The starting design was a 69-residue helical minibinder, modelled against a GCN5 family acetyltransferase from Sphaerotilaceae. All structures and outcomes described here were computed, and none was measured.

Target sequence: MQIEPLDPHSPAALSLLAQSDAYMAALYPSESNHLEDPQALAQPRVRFIGVWLAEWLAGCAAVKVVDDAEVPYGEIKRVFVQPHFRGRGISKVLMEELESHLRAQGIGLARLETGVHQPEALKLYETLGYDRRAPFGSYAEDPLSVFMEKRLTAS

Starting design: QKLSPAQDLNKSLIALLASINEEQLERSIKILRKKLKKYANDKDPEVKKKVKIFSKVLKAAEELYEANQ

Co-folded model of the target and the binder:
């Protein structure tokens, strides 16, 4: 298992992101989904990473540093593991790497939005120390959305 | 076990994404291709969106399968 920076325009990344978009479309109505342009993941304030199992890109995740808010935070986005690779701790490894990145940047707060139809993701985030909260940034209340945050301690 | 068109498409997509070998991939490609054709002219906006999105995944899967022949 290797965790590496991922070029969002690479063929492997584009394929995985298309799978992620299709998977989300299978879980939620269109008004609750946001199909992101790979260009958004290429911004300097975004760290986009992948997990490789041999030749397979098994999963990805991103974090965007939001430093123009009252309190700087990292928004974790695009967490996706191919379904047949689930149950191997890949999402946990991705989350830990992104949190480590935020700590290295001096960012002490991580936030995310996820969906009610992803109960395994919700349980993982709770196990990692995320707590439910109100919407943040430009997010509005949505009955299909769950907003969570975690204060990152040094070390 | 009556599935709506959206549910039928969702099931076929998830099966494709769960494929772990060439045999499962080929079977899942055939099933998803058939379902996308079946619902290509469905009038439900949600089904139309799924047909568009899932067709991209199908095309990528077909290219991968053919490259390994």
């Amino acid at each position: 298992m290797q965790i590496e920076p991922l070029d969002p325009h690479s063929p492997a990344a584009l394929s995985l992101l298309a799978q992620s978009d299709a998977y989300m479309a299978a879980l939620y109505p269109s008004e609750s989904n946001h199909l992101e342009d790979p260009q958004a993941l290429a911004q300097p304030r975004v760290r986009f990473i992948g997990v490789w199992l041999a030749e397979w890109l098994a999963g990805c995740a991103a974090v965007k540093v939001v430093d123009d808010a009252e309190v700087p935070y990292g928004e974790i986005k695009r967490v996706f593991v191919q379904p047949h690779f689930r149950g191997r701790g890949i999402s946990k490894v991705l989350m830990e790497e992104l949190e480590s990145h935020l700590r290295a940047q001096g960012i002490g707060l991580a936030r995310l939005e996820t969906g009610v139809h992803q109960p395994e993701a919700l349980k993982l985030y709770e196990t990692l120390g995320y707590d439910r909260r109100a919407p943040f940034g430009s997010y509005a209340e949505d009955p299909l959305s769950v907003f969570m945050e975690k204060r990152l301690t040094a070390s | 076990q009556k599935l709506s068109p959206a549910q039928d498409l969702n099931k076929s997509l998830i099966a494709l994404l769960a494929s772990i070998n060439e045999e499962q991939l080929e079977r899942s490609i055939k099933i998803l291709r058939k379902k996308l054709k079946k619902y290509a002219n469905d009038k439900d906006p949600e089904v139309k969106k799924k047909v568009k999105i899932f067709s991209k995944v199908l095309k990528a899967a077909e290219e991968l399968y053919e490259a390994n022949q």

The binder laid its first and third helices against an alanine-rich helical stretch of the target. From helix 1, Asn10 rested on target Ala26 and hydrogen-bonded to its backbone, Leu13 met Ala22, and Leu17 lay against Gln19 and Pro83. In the loop that followed, binder Ile20 touched target His84.

From helix 3, Ile53 and Phe54 both covered target Ala22, with Phe54 extending to Ala26, while Val57 sat on Ala18. Binder Glu46 and Lys49 hydrogen-bonded to target Ser30, and binder Lys50 to the backbone of target Ala25.

## Mutant L13D

Binder Leu13, which rested on target Ala22 from helix 1, was replaced by aspartate. The mutant ranked lower than the starting design and was set aside. It could not be placed reliably on the target, but a likely cost was pressing a carboxylate against an alanine methyl group, which offers nothing in exchange for lost water.

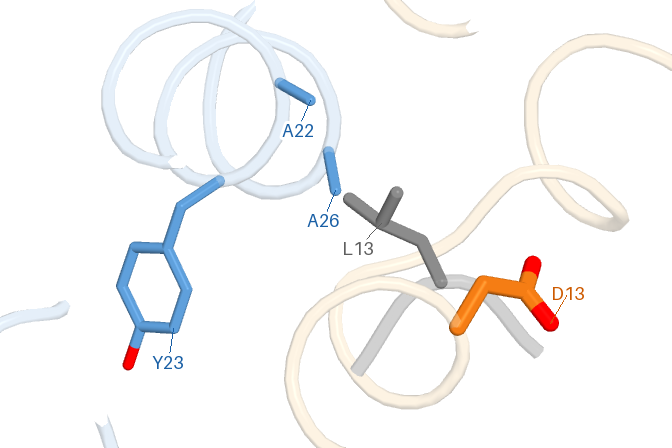
L13D, with the old side chain in gray, the new one in orange, and target Ala22, Tyr23 and Ala26 in blue. Throughout, dashed lines are the polar contacts of just the one model drawn; the discussion ignores those that don't recur across predictions.

## Mutant L13F

The same leucine over target Ala22 next became phenylalanine, keeping the position hydrophobic while enlarging it. The calculation disfavored this mutation relative to the start and gave no dependable arrangement of the complex. Hydrophobicity alone was evidently not enough, and the rigid ring may have needed more room than the site offered.

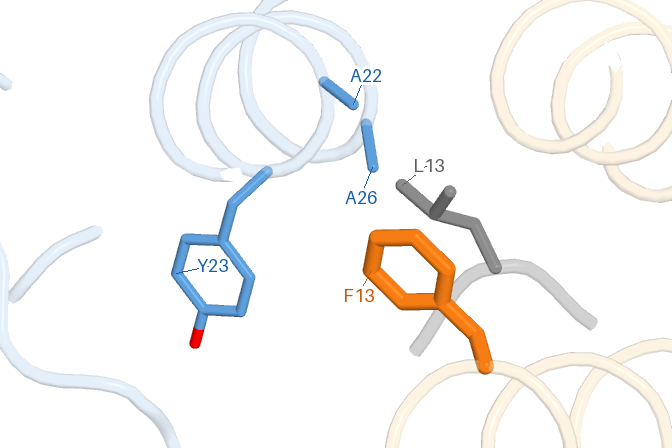
L13F beside target Ala22, Tyr23 and Ala26.

## Mutant L17V

One turn along helix 1, L17V shortened the binder leucine that touched target Gln19 and Pro83. Predicted affinity fell, so the starting design remained the running best. The mutant's contacts were uncertain. Leucine had spanned the target helix and a neighboring loop, and valine probably lacked the reach to do so.

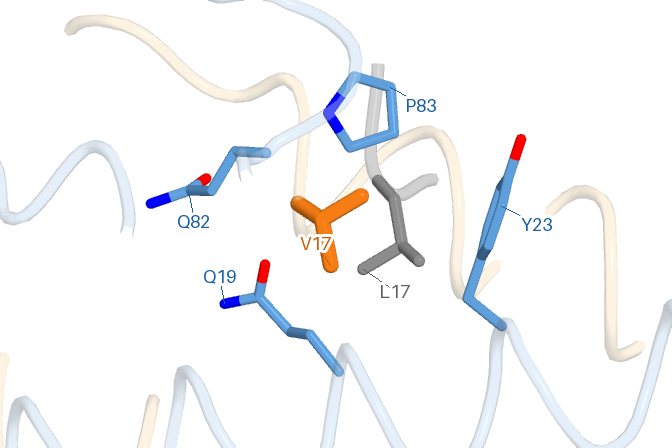
L17V with target Gln19, Tyr23, Gln82 and Pro83.

## Mutant E46D

In helix 3, binder Glu46 hydrogen-bonded to the side chain and backbone of target Ser30, close to the like charge of target Glu31. E46D kept the charge on a shorter side chain. The ranking was essentially unchanged, and glutamate was retained. No trustworthy pose emerged, so the contacts could not explain why the change was tolerated.

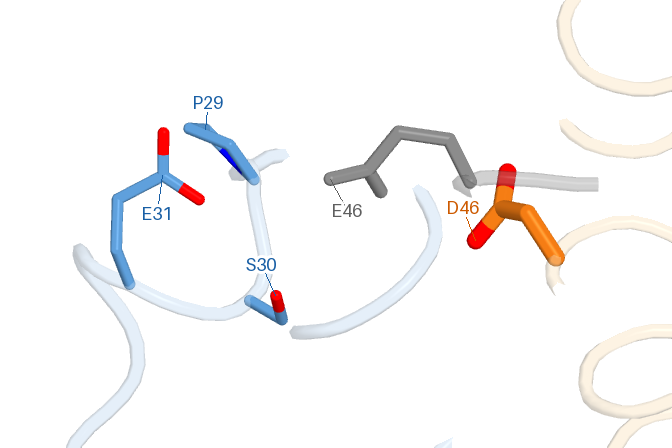
E46D near target Pro29, Ser30 and Glu31.

## Mutant F54L

F54L exchanged the helix 3 ring that covered target Ala22 and Ala26 for a smaller aliphatic side chain. This mutant ranked below the start and was dropped, with its position on the target unresolved. Alanines leave a helix surface low and open, and a broad ring plausibly covered that surface better than leucine could.

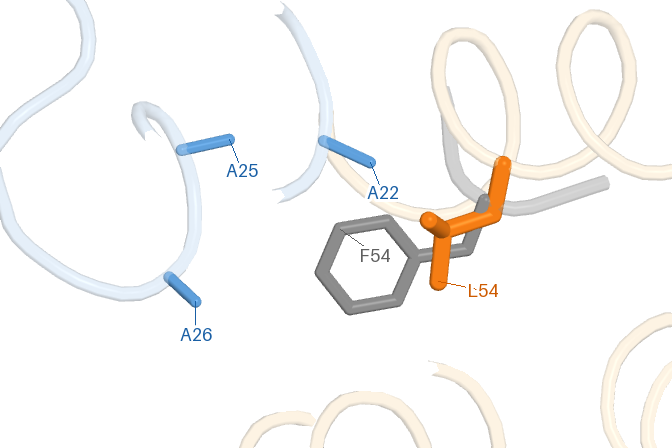
F54L facing target Ala22, Ala25 and Ala26.

## Mutant A60Q

Binder Ala60, farther along helix 3, had no persistent contact with the target, and A60Q put a longer, polar side chain there. The calculation favored the mutant, which became the running best.

Gln60 reached target Ser15, and elsewhere binder Ile14 gained a contact with target Ala26. The added length probably extended the interface along the target helix. The contact with Ser15 was one of packing, with no hydrogen bond seen.

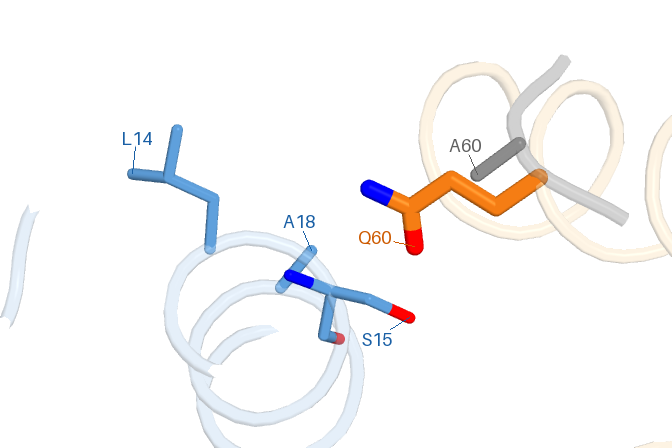
A60Q alongside target Leu14, Ser15 and Ala18.

## Mutant I53V

With A60Q carried forward, binder Ile53 in helix 3 lay against target Asp21 and Ala22. I53V trimmed one carbon from it. Predicted affinity fell sharply, and isoleucine stayed. The mutant had no well-defined docking, but so large a penalty for so small a change suggested that the full length of isoleucine was needed to meet the target helix.

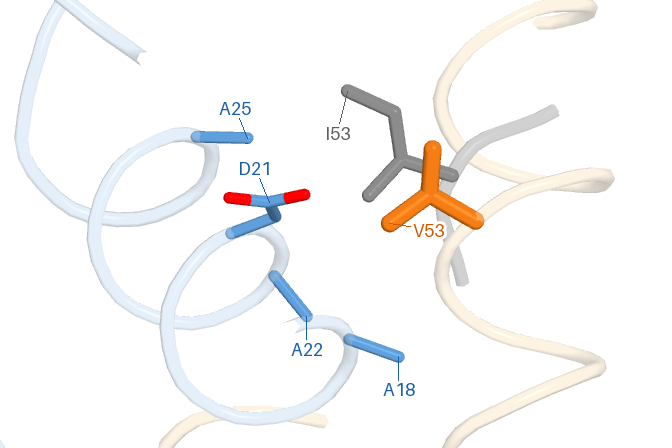
I53V with target Ala18, Asp21, Ala22 and Ala25.

## Mutant I20L

Ile20, in the binder loop after helix 1, only grazed target His84 in the running best. I20L moved its branch point without changing its size. The mutant ranked far lower, could not be positioned with confidence, and was discarded. That light contact hardly explained the loss; the beta-branched side chain may have helped to shape the loop.

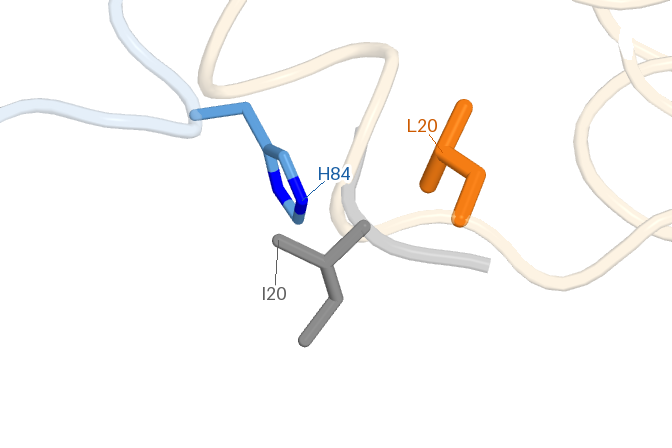
I20L near target His84, with the mutant laid onto the earlier design's pose.

## Mutant L13W

L13W put the largest aromatic side chain in place of the binder leucine touching target Ala22. It was strongly disfavored against the running best, which still carried A60Q alone. No reliable complex was obtained. Taken with the phenylalanine result, this pointed to limited space at position 13, where a bulky ring could hold the helices apart.

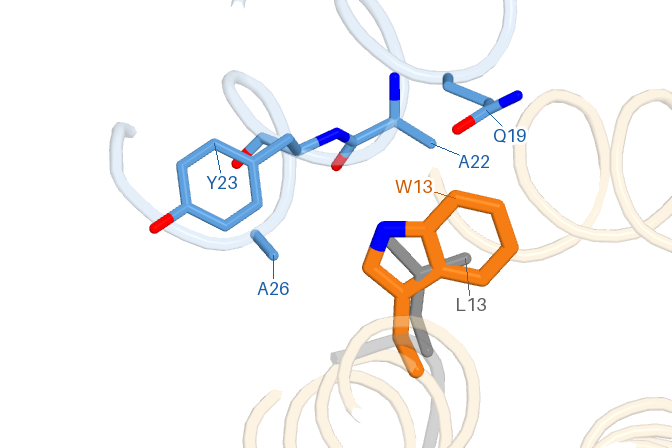
L13W laid onto the earlier design's pose, with target Gln19, Ala22, Tyr23 and Ala26.

## Mutant Q60H

Binder Gln60, lying against target Ser15, was changed to histidine. The mutant ranked lower, and glutamine was kept. His60 still touched Ser15, and binder Ile14 even gained a contact with target Tyr23, so the contacts did not account for the decline. A rigid ring may have fitted this edge less comfortably than an open chain.

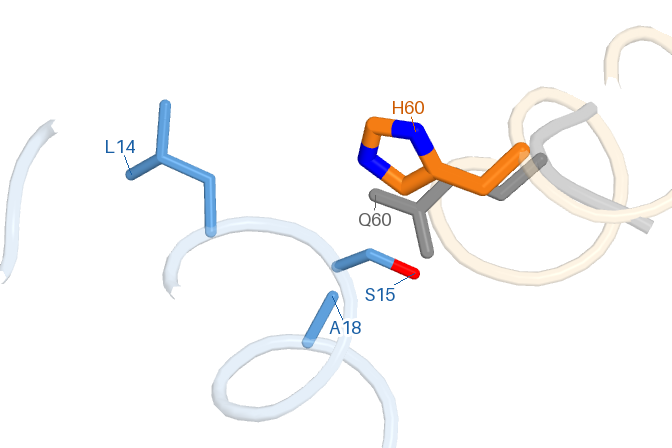
Q60H beside target Leu14, Ser15 and Ala18.

## Mutant L13V

L13V made the helix 1 side chain over target Ala22 smaller while leaving it nonpolar. Predicted affinity rose, and A60Q+L13V became the running best.

Val13 only brushed target Ala22 and Ala26, but other binder residues gained contacts: Ile14 with target Tyr23, Phe54 with Ala25, and Val57 with Ala22. The likely reading was that a compact residue let both binder helices settle more closely. That also fitted the losses with the aromatic rings, while aspartate, though small, had brought a charge to a nonpolar spot.

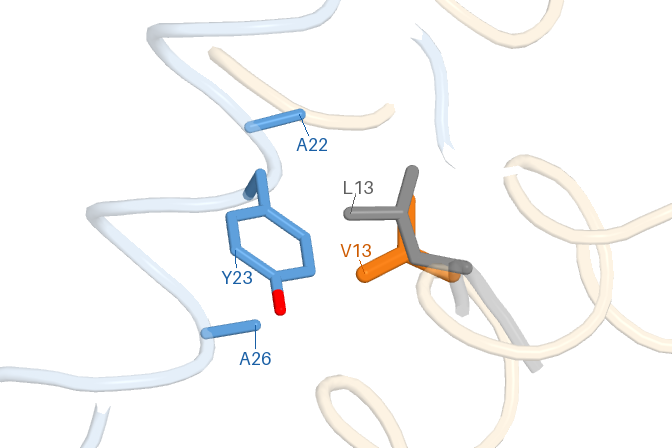
L13V opposite target Ala22, Tyr23 and Ala26.

## Mutant Q60I

Q60I replaced the binder glutamine on target Ser15 with a branched hydrocarbon side chain. The calculation had no clear preference between the two, and Gln60 stayed. Isoleucine also lay against Ser15, which suggested that the amide was dispensable. Reaching beyond alanine with a suitable shape seemed to matter more than polarity.

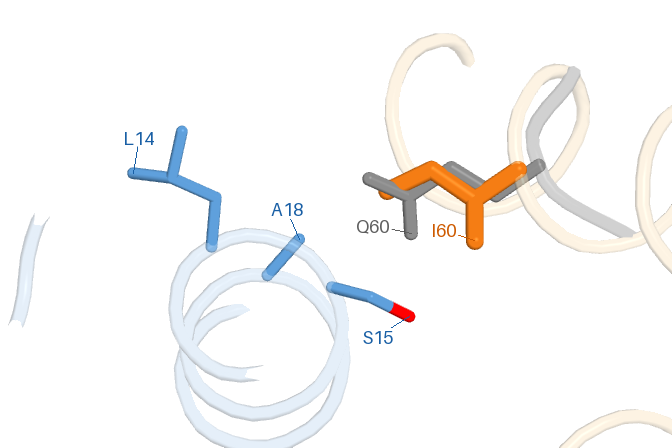
Q60I with target Leu14, Ser15 and Ala18.

## Mutant S19L

At the end of helix 1, binder Ser19 made only glancing contact with target His84. S19L substituted a larger, hydrophobic residue. Predicted affinity fell steeply, leaving the running best as it was. The mutant's placement was uncertain, and the faint original contact gave no explanation. A small or polar residue may have been needed where the helix turned into the loop.

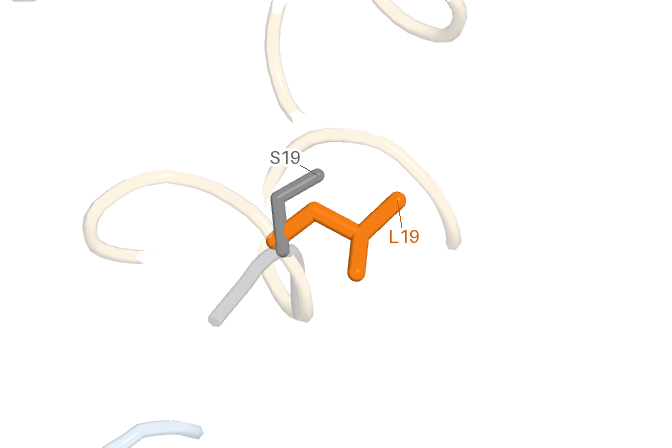
S19L, with no target residue close enough to be drawn.

## Mutant N21G

Binder Asn21 sat in that loop without any lasting contact with the target, and N21G removed its side chain. The mutant ranked far higher, making A60Q+L13V+N21G the running best.

Gly21 itself only skimmed target Trp56 and His84. Around it, however, the backbone of binder Leu17 gained a hydrogen bond to target Gln82, binder Ile20 came against the same glutamine, and binder Glu22 hydrogen-bonded to target His84. Glycine takes little room and allows a wide range of backbone angles, so it probably let the loop bring these neighbors onto the target.

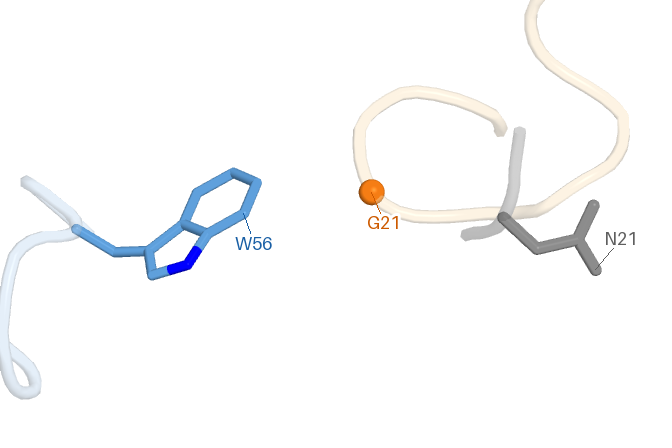
N21G near target Trp56, with the old binder laid onto the new pose.

## Mutant F54V

In the running best, binder Phe54 spread across target Ala22, Ala25 and Ala26. F54V reduced it to a short, branched side chain. The calculation strongly disfavored this mutant and left its pose undetermined, so phenylalanine was retained. As with leucine, the likely cost was poorer coverage of the alanine patch, perhaps compounded by valine's weaker tendency to form a helix.

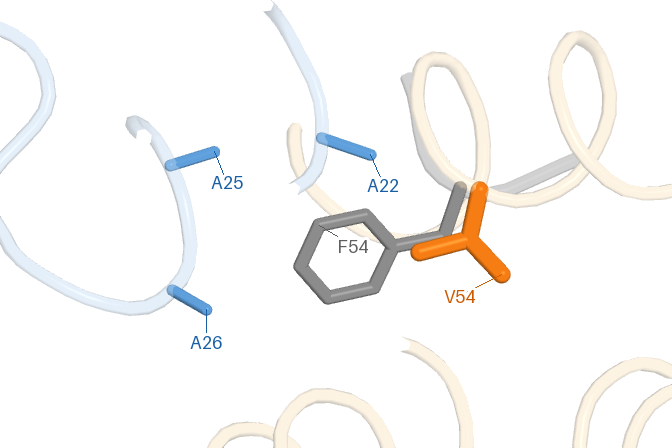
F54V over target Ala22, Ala25 and Ala26.

## Mutant A18E

The binder's own Ala18, in helix 1, lightly touched target Pro83. A18E introduced a longer, negatively charged side chain. Predicted affinity stayed about level, and the mutation was not carried forward. Glu18 made fuller contact with Pro83, but any benefit may have been offset by the cost of restraining a flexible, charged residue.

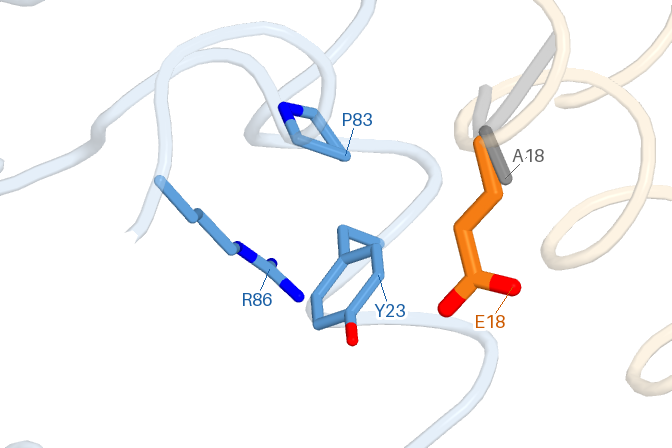
A18E with target Tyr23, Pro83 and Arg86.

## The final design

The best design overall carried L13V+N21G+A60Q. It ranked far higher than the start, and its interface was predicted with confidence.

Final sequence: QKLSPAQDLNKSVIALLASIGEEQLERSIKILRKKLKKYANDKDPEVKKKVKIFSKVLKQAEELYEANQ

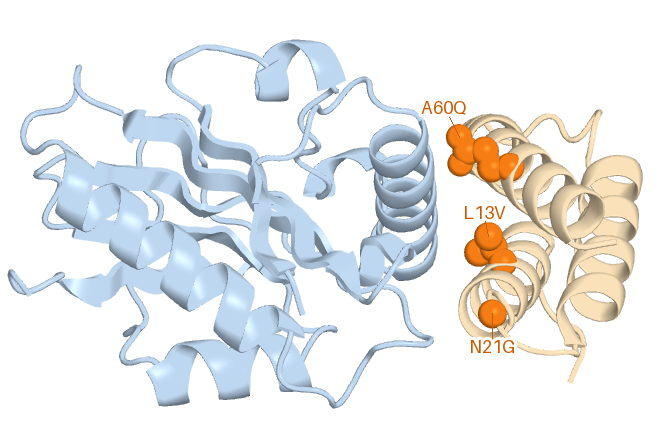
The whole final complex, with the target in pale blue, the binder in pale orange, and the side chains that differ from the start as orange spheres.

Against this target, the predictions favored close nonpolar coverage of the helical face formed by Ala18, Ala22, Ala25 and Ala26. Binder Ile53 and Phe54 supplied it from helix 3, and Leu17 from helix 1, and every smaller replacement tried at these positions was disfavored. Binder Ile14 and Val57 also contributed contacts but were never varied. Position 13 did best with a compact, nonpolar valine, and aromatic rings and aspartate were the substitutions to avoid there.

Near target Gln82 and His84, the predictions favored glycine at binder position 21, which appeared to let the surrounding residues engage. They also favored keeping binder Ser19 and Ile20, since leucine at either position was very costly despite their light contacts at the time.

The edges were more forgiving. Opposite target Ser15, binder position 60 was served about equally by glutamine and isoleucine, while alanine and histidine ranked below glutamine. Binder position 18 accepted alanine or glutamate. Toward target Ser30, binder Asn10, Glu46, Lys49 and Lys50 provided hydrogen bonds in the final model, but only position 46 was tested, and there the calculation accepted either acidic side chain.